Engineer: The binder covers a surface of strands, loops and neighbouring helices on coenzyme PQQ synthesis protein D (PqqD) from Terriglobus roseus.

The target sequence: MDYPFPMTLEIQDRTVVGRGEGWLTAWVGQEYVMMSAETGTCISLSETGGRIWELMEQPRSLADLCQALANEYQAEPDVVAHDVVEFLDRMRGEGAVVVSDGTAK

The starting 63-residue minibinder: MKFSLRELLELVKKYKENFTTKFIGAGDSDEEESEEEMYELAQEFFDIIIEKLEEELEEEEKQ

Predicted structure:
């Protein structure tokens, strides 16, 4: 294949990330659990994963999300960004996270 | 797709009865929790959601 698949938007600093529709969520002890109403798929998140989900109550850029997490966890932004992008990509694969280019390109 | 509160309650009850859903970790969980641990986690989650939906339905009917 000579061409990449351009339909997949890479998550970058200005990429807007938000919650997919149709997920029911709750803390169960120290674990965060999400379930798709349409499929019944359950996602078990760590405490940090649950915080990322809570911080996406409103759509926001990756840069803003990572800054909020870095401040909260007293972590380095570069380390947070890598883990956040990996998490968001997994959640996008399950339909729990949606992304858009802030410039509609 | 949109579901009414009653439709959601029925769906969650069905999923609780038929636990065949998959769990995925956020990249930091142990690779395999036992089937018993996953079942118990799912059952607790379903109970929490069912209670919340029943409360929302009750509130809707008071209006």
């Amino acid at each position: 294949m000579d061409y990449p698949f351009p339909m997949t938007l890479e998550i970058q600093d200005r990429t807007v990330v938000g919650r997919g529709e149709g997920w029911l969520t709750a803390w169960v002890g120290q674990e965060y659990v999400m379930m798709s109403a349409e499929t019944g798929t359950c996602i078990s998140l760590s405490e940090t994963g649950g915080r990322i989900w809570e911080l996406m109550e409103q759509p926001r850029s990756l840069a803003d999300l990572c800054q909020a997490l870095a401040n909260e966890y007293q972590a380095e932004p570069d380390v947070v960004a890598h883990d956040v992008v990996e998490f968001l990509d997994r959640m996008r694969g399950e339909g729990a996270v949606v992304v858009s280019d802030g410039t509609a390109k | 797709m949109k579901f009414s509160l009653r439709e959601l309650l029925e769906l969650v009850k069905k999923y609780k009865e038929n636990f065949t859903t998959k769990f995925i970790g956020a990249g930091d969980s142990d690779e395999e929790e036992s089937e018993e641990e996953m079942y118990e986690l799912a059952q607790e989650f379903f109970d929490i959601i069912i209670e919340k939906l029943e409360e929302e339905l009750e509130e809707e009917e008071k209006q």

Analyst: All structures and binding effects here are computed predictions, not laboratory measurements. Each design mutates the parent sequence, meaning the best binder so far.

Engineer: Claim: Phe23Leu+Leu41Phe is a better binder than the parent sequence. Agree or disagree?

Analyst: Disagree; it is predicted to bind worse. On the binder's strand, Leu23 adds target Ile43, while on its second helix, Phe41 loses target Val33. The ring may fit less well, but neither mutation is isolated.

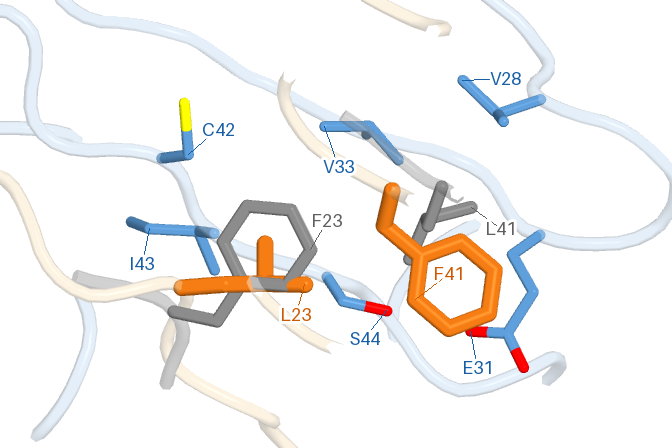
Leu41Phe and Phe23Leu, old side chains gray and new orange, with target Val28, Val33 and Ile43 in blue. Dashes in these pictures mark polar contacts in a single prediction; the text follows the consensus of the predictions, so the two can differ.

Engineer: Is binding gained or reduced with Phe3Tyr+Phe23Glu+Asp30Gly+Glu33Pro?

Analyst: Neither; predicted binding is about unchanged. Binder Tyr3 loses target Glu38, and position 23 trades packing against target Cys42 and Ser44 for Gly40 and a backbone hydrogen bond. Binder Pro33 removes a negative charge near target Glu31, perhaps compensating.

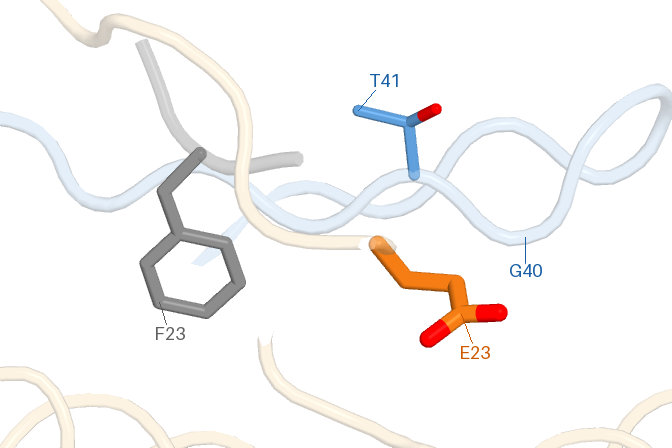
Phe23Glu near target Gly40 and Thr41, with the old binder overlaid on the new pose.

Engineer: How does Glu33Val+Phe45Ser+Ile49Val affect the bound state?

Analyst: The modelled complex is greatly destabilised, with no reliable placement. In the parent sequence, Phe45 reaches from the second helix across target Leu24, Val28, Val33 and Met35. Small, polar serine probably cannot cover that hydrophobic patch.

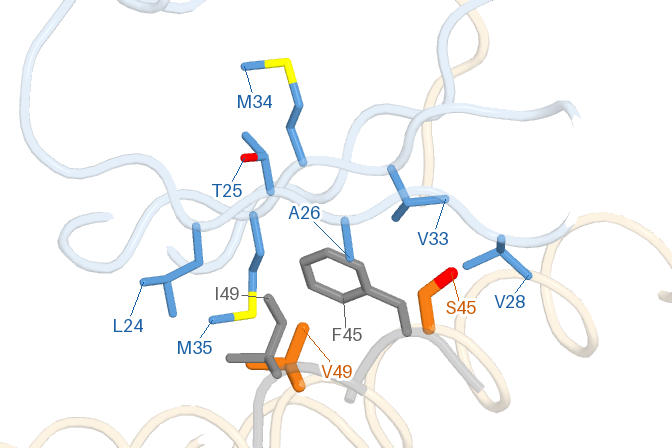
Phe45Ser and Ile49Val with target Leu24, Val28, Val33 and Met35.

Engineer: I need a binder at least as good as the parent sequence. Does Gly27Gln+Leu41Met+Glu44Trp+Ile49Gln clear that bar?

Analyst: Yes, it roughly matches it in prediction, without replacing it. Binder Gln27 rests against target Arg90 and Trp44 adds target Gly29, while Gln49 exchanges packing against target Leu24 for a hydrogen bond to the Thr25 backbone.

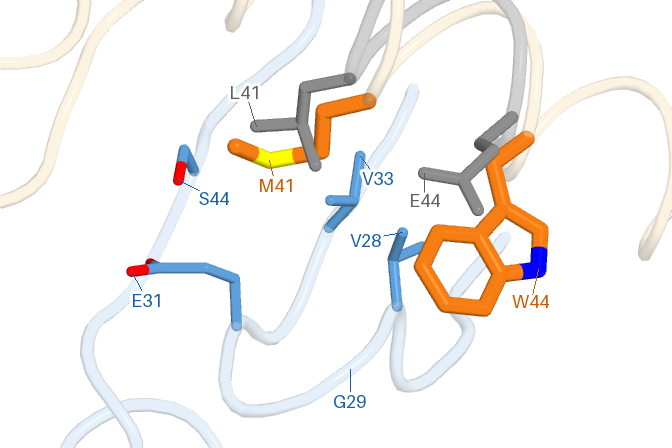
Leu41Met and Glu44Trp with target Val28, Gly29, Glu31 and Val33.

Engineer: Which direction does affinity move with Glu44Gln+Ile49Met?

Analyst: Upward, by prediction, and both mutations carry forward. These helix positions still touch target Val28 and Leu24 respectively, so their own contacts don't explain it. Elsewhere, binder Thr20 and Lys22 gain backbone hydrogen bonds with target Cys42 and Ser44.

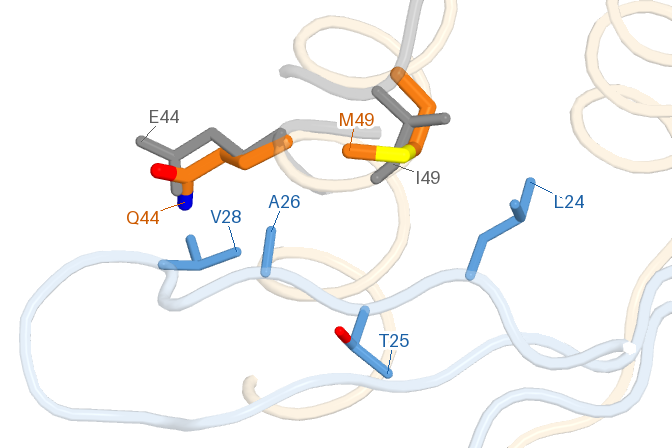
Ile49Met and Glu44Gln with target Leu24, Thr25 and Val28.

Engineer: Is Tyr15Phe+Asp28Asn+Phe45His a stronger or weaker binder?

Analyst: It is predicted to be far weaker, and its position is uncertain. Binder Tyr15, on the first helix, had hydrogen-bonded to the backbone of target Ala37 and Glu38, and loop residue Asp28 to target Ser46 and Thr48. Losing the hydroxyl, the charge or Phe45's hydrophobic ring could each matter.

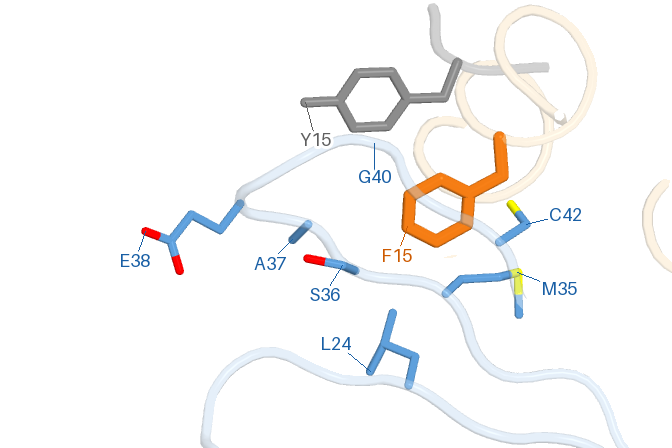
Tyr15Phe with target Met35, Ala37, Glu38 and Gly40.

Engineer: Claim: Phe23Asp+Asp28Arg+Glu33Pro+Met38Leu beats the parent sequence. Agree?

Analyst: Disagree; computed binding is worse. Binder Arg28 gives up aspartate's hydrogen bonds and only grazes target Arg90. The binder shifts, and its Thr20 and Lys22 lose their backbone pairing with the target strand.

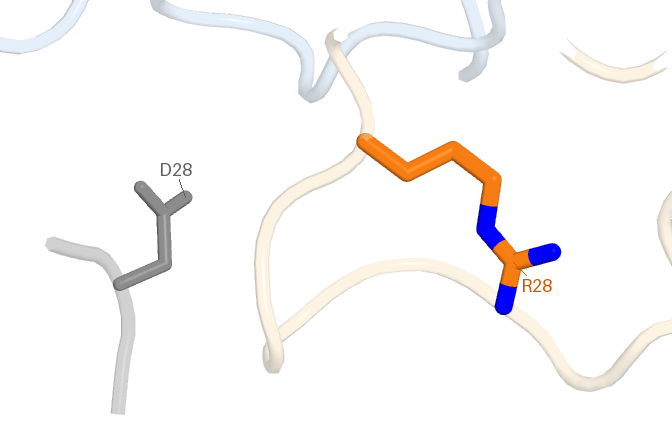
Asp28Arg, with the old binder overlaid on the new pose and no target residue close enough to draw.

Engineer: Does Tyr15Phe+Phe19Trp gain or lose binding?

Analyst: Predicted binding is reduced. Binder Phe15 still lies against target Met35 but cannot form tyrosine's hydrogen bonds, and Trp19 merely brushes target Cys42. The binder shifts and its strand pairing rearranges.

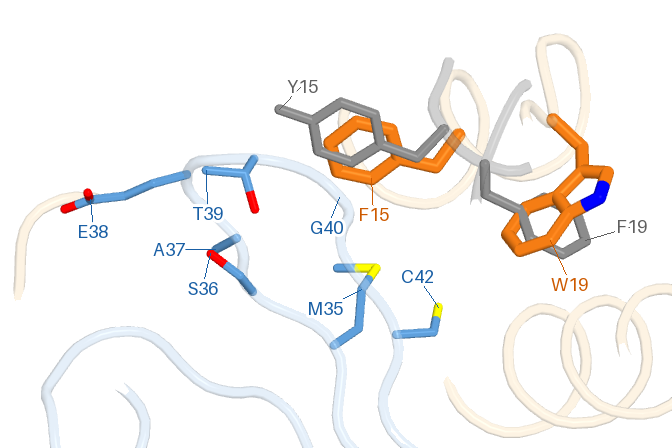
Tyr15Phe and Phe19Trp with target Met35 through Gly40 and Cys42.

Engineer: How would you characterise the impact of Leu8Asn+Thr20Ile+Glu33Lys on the bound state?

Analyst: It is stabilised in the model, making this the parent sequence. Binder Lys33 replaces a like charge near target Glu31 with a salt bridge, a plausible contributor. Binder Asn8 also meets target Leu24, and Ile20 keeps the backbone bond to target Cys42.

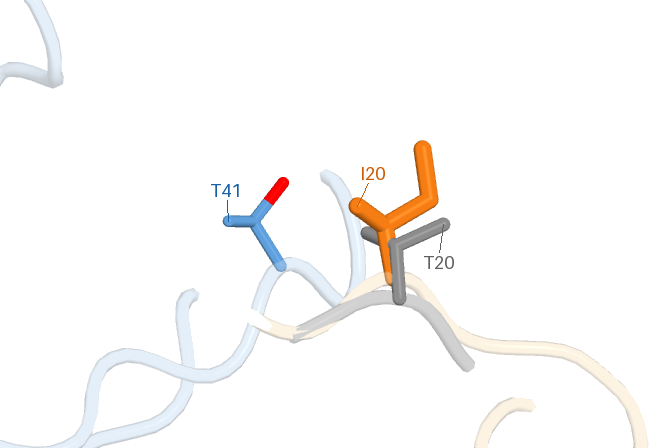
Thr20Ile beside target Thr41.

Engineer: Is Tyr15Phe+Leu41Ala+Met49Leu+Lys52Arg at least as good as that parent sequence?

Analyst: No, it is predicted to fall far short. Binder Phe15 keeps its packing but loses the hydrogen bonds, while little Ala41 hardly reaches target Val28 and Glu31. Binder Leu49 also loses target Thr25.

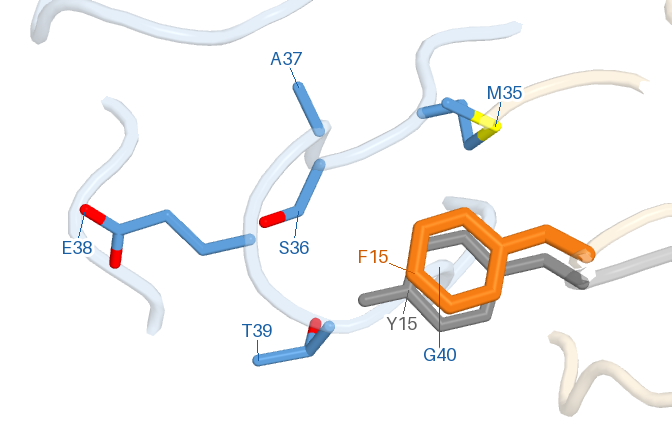
Tyr15Phe with target Met35, Ala37 and Glu38.

Engineer: Which way does affinity go with Lys2Tyr+Tyr15Glu+Phe23Ser?

Analyst: Sharply downward, as computed. Binder position 2 loses its salt bridge to target Glu38, position 15 its hydrogen bonds to the same target loop, and position 23 its packing against target Ser44 and Ser46.

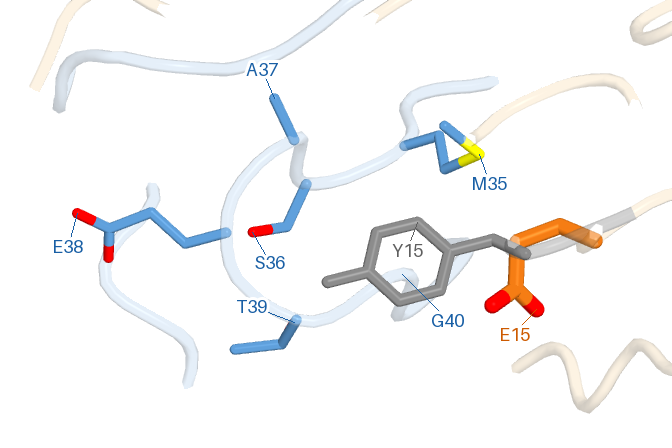
Tyr15Glu with target Met35 through Gly40.

Engineer: Is Tyr15Phe+Ile24Val+Gln44Pro stronger or weaker?

Analyst: Much weaker, by prediction. Binder Ile24 had nestled among target Ile43, Phe87, Arg90 and Met91; in the shifted pose, valine meets target Thr41 and Glu94 instead. Tyrosine's hydrogen bonds vanish too, and proline may distort the binder's second helix.

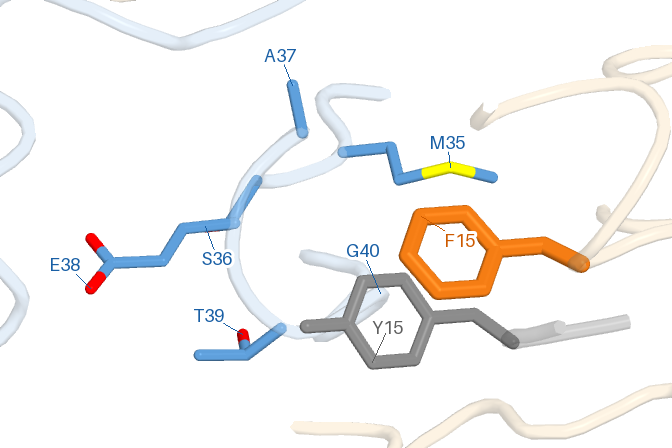
Tyr15Phe with target Ala37, Glu38 and Thr39.

Engineer: Claim: Phe3His+Phe19Tyr+Glu31Asp+Phe46Ile binds better. Agree or disagree?

Analyst: Disagree; it is expected to bind worse. Binder Asp31, shorter than glutamate, loses the hydrogen bond to target Glu47's backbone. Binder Ile46 loses target Cys42, and His3 only skims target Ala37.

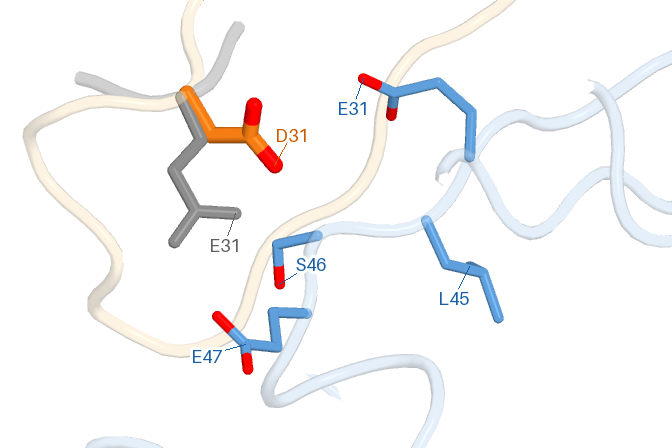
Binder Glu31Asp with target Leu45, Ser46 and Glu47.

Engineer: Is binding gained or reduced with Gly25Ser+Phe45Asp?

Analyst: Greatly reduced in the prediction, which finds no dependable pose. Aspartate would put a charge on the target's hydrophobic patch, which is probably costly, though losing the binder's flexible Gly25 may contribute.

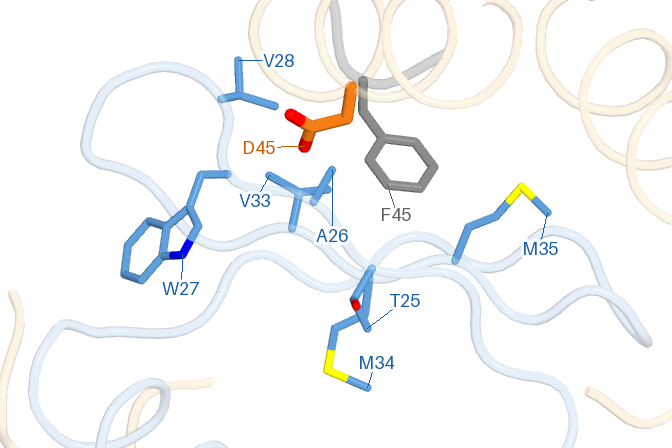
Phe45Asp overlaid on the earlier pose, with target Ala26, Val28, Val33 and Met35.

Engineer: What does Glu31Gln+Ala42Leu+Phe45Asn do to the bound state?

Analyst: It strongly destabilises the modelled complex. Of phenylalanine's partners, binder Asn45 retains only target Val28. Binder Leu42 newly reaches target Val28 and Val33, apparently without making up for the ring.

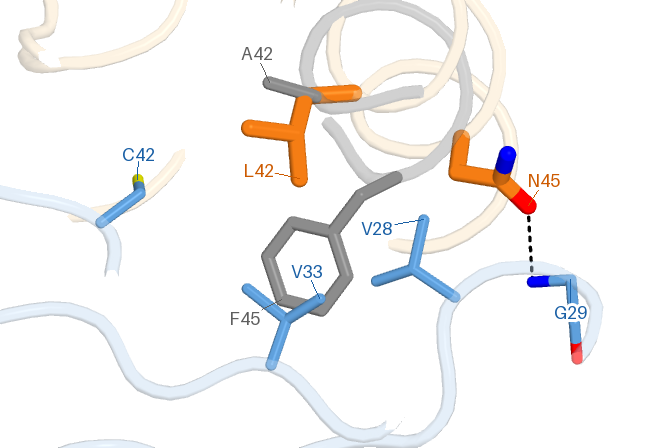
Phe45Asn and Ala42Leu with target Val28, Val33 and Cys42, the old binder overlaid on the new pose.

Engineer: Does Asn8Leu+Phe23Glu+Glu31Lys meet the bar set by the parent sequence?

Analyst: No, predicted binding falls short. Binder Leu8 still touches target Leu24, but Glu23 loses the packing against target Ser44 and Ser46. Binder Lys31 leaves target Glu47 despite their opposite charges, so a charge reversal needn't yield a salt bridge.

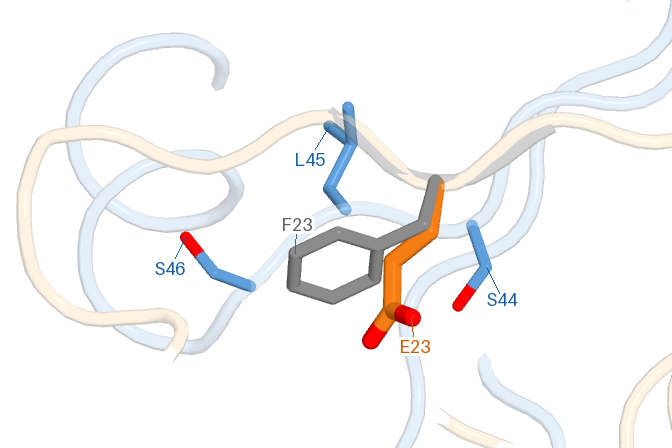
Phe23Glu with target Ser44, Leu45 and Ser46.

Engineer: Where does affinity move with Gly27Pro+Asp28Gly+Lys52Arg+Leu57Ile?

Analyst: Upward in the prediction, and these mutations are kept. Where glycine hardly touched, binder Pro27 settles against target Thr48, Ile52, Asp83, Val84 and Phe87, plausibly outweighing the hydrogen bonds lost with Asp28Gly. Binder Arg52 hydrogen-bonds to target Thr25's backbone, while Ile57 makes no lasting contact.

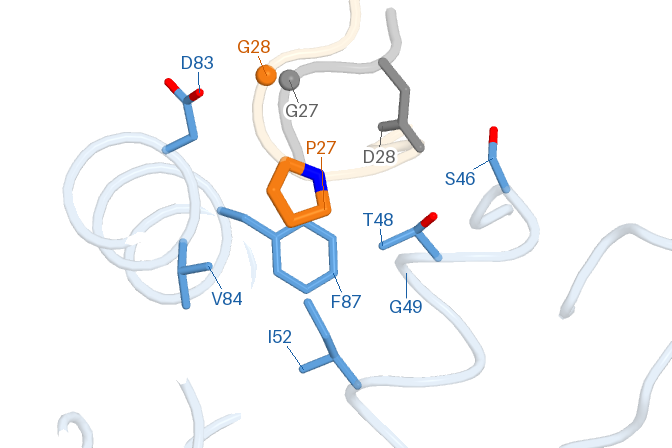
Gly27Pro and Asp28Gly with target Thr48, Ile52, Asp83, Val84 and Phe87.

Engineer: Which design is best overall?

Analyst: That one, predicted to bind far better than the start. It carries Leu8Asn+Thr20Ile+Gly27Pro+Asp28Gly+Glu33Lys+Glu44Gln+Ile49Met+Lys52Arg+Leu57Ile.

Its sequence: MKFSLRENLELVKKYKENFITKFIGAPGSDEEKSEEEMYELAQQFFDIMIERLEEEIEEEEKQ

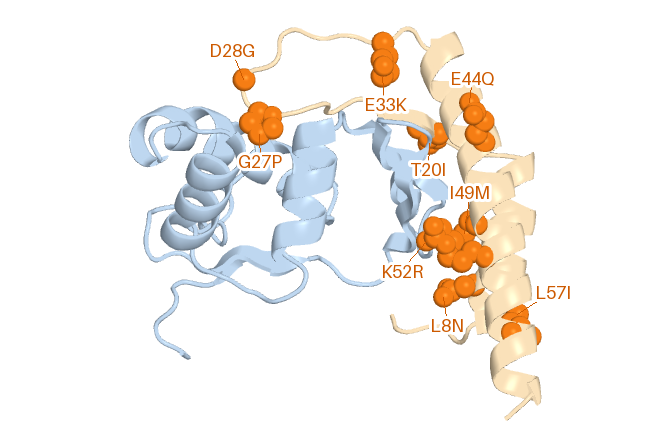
The final complex, target pale blue and binder pale orange, with side chains that differ from the start as orange spheres.

Engineer: What does this target want from a binder?

Analyst: The predictions favor a hydrophobic ring at binder position 45, over target Leu24, Val33 and Met35, and tyrosine at binder position 15, bonding to the target's Ala37 and Glu38 backbone. They favor backbone pairing along target Cys42 to Ser46, with binder Ile24 and Pro27 supplying nonpolar packing around target Phe87. A positive charge at binder position 33 appears to suit target Glu31.

They argue against polar replacements for binder Phe45, losing Tyr15's hydroxyl, shrinking Ile24 or Leu41, and shifting the strand pairing. Every design combines mutations, so each single-position preference remains an inference.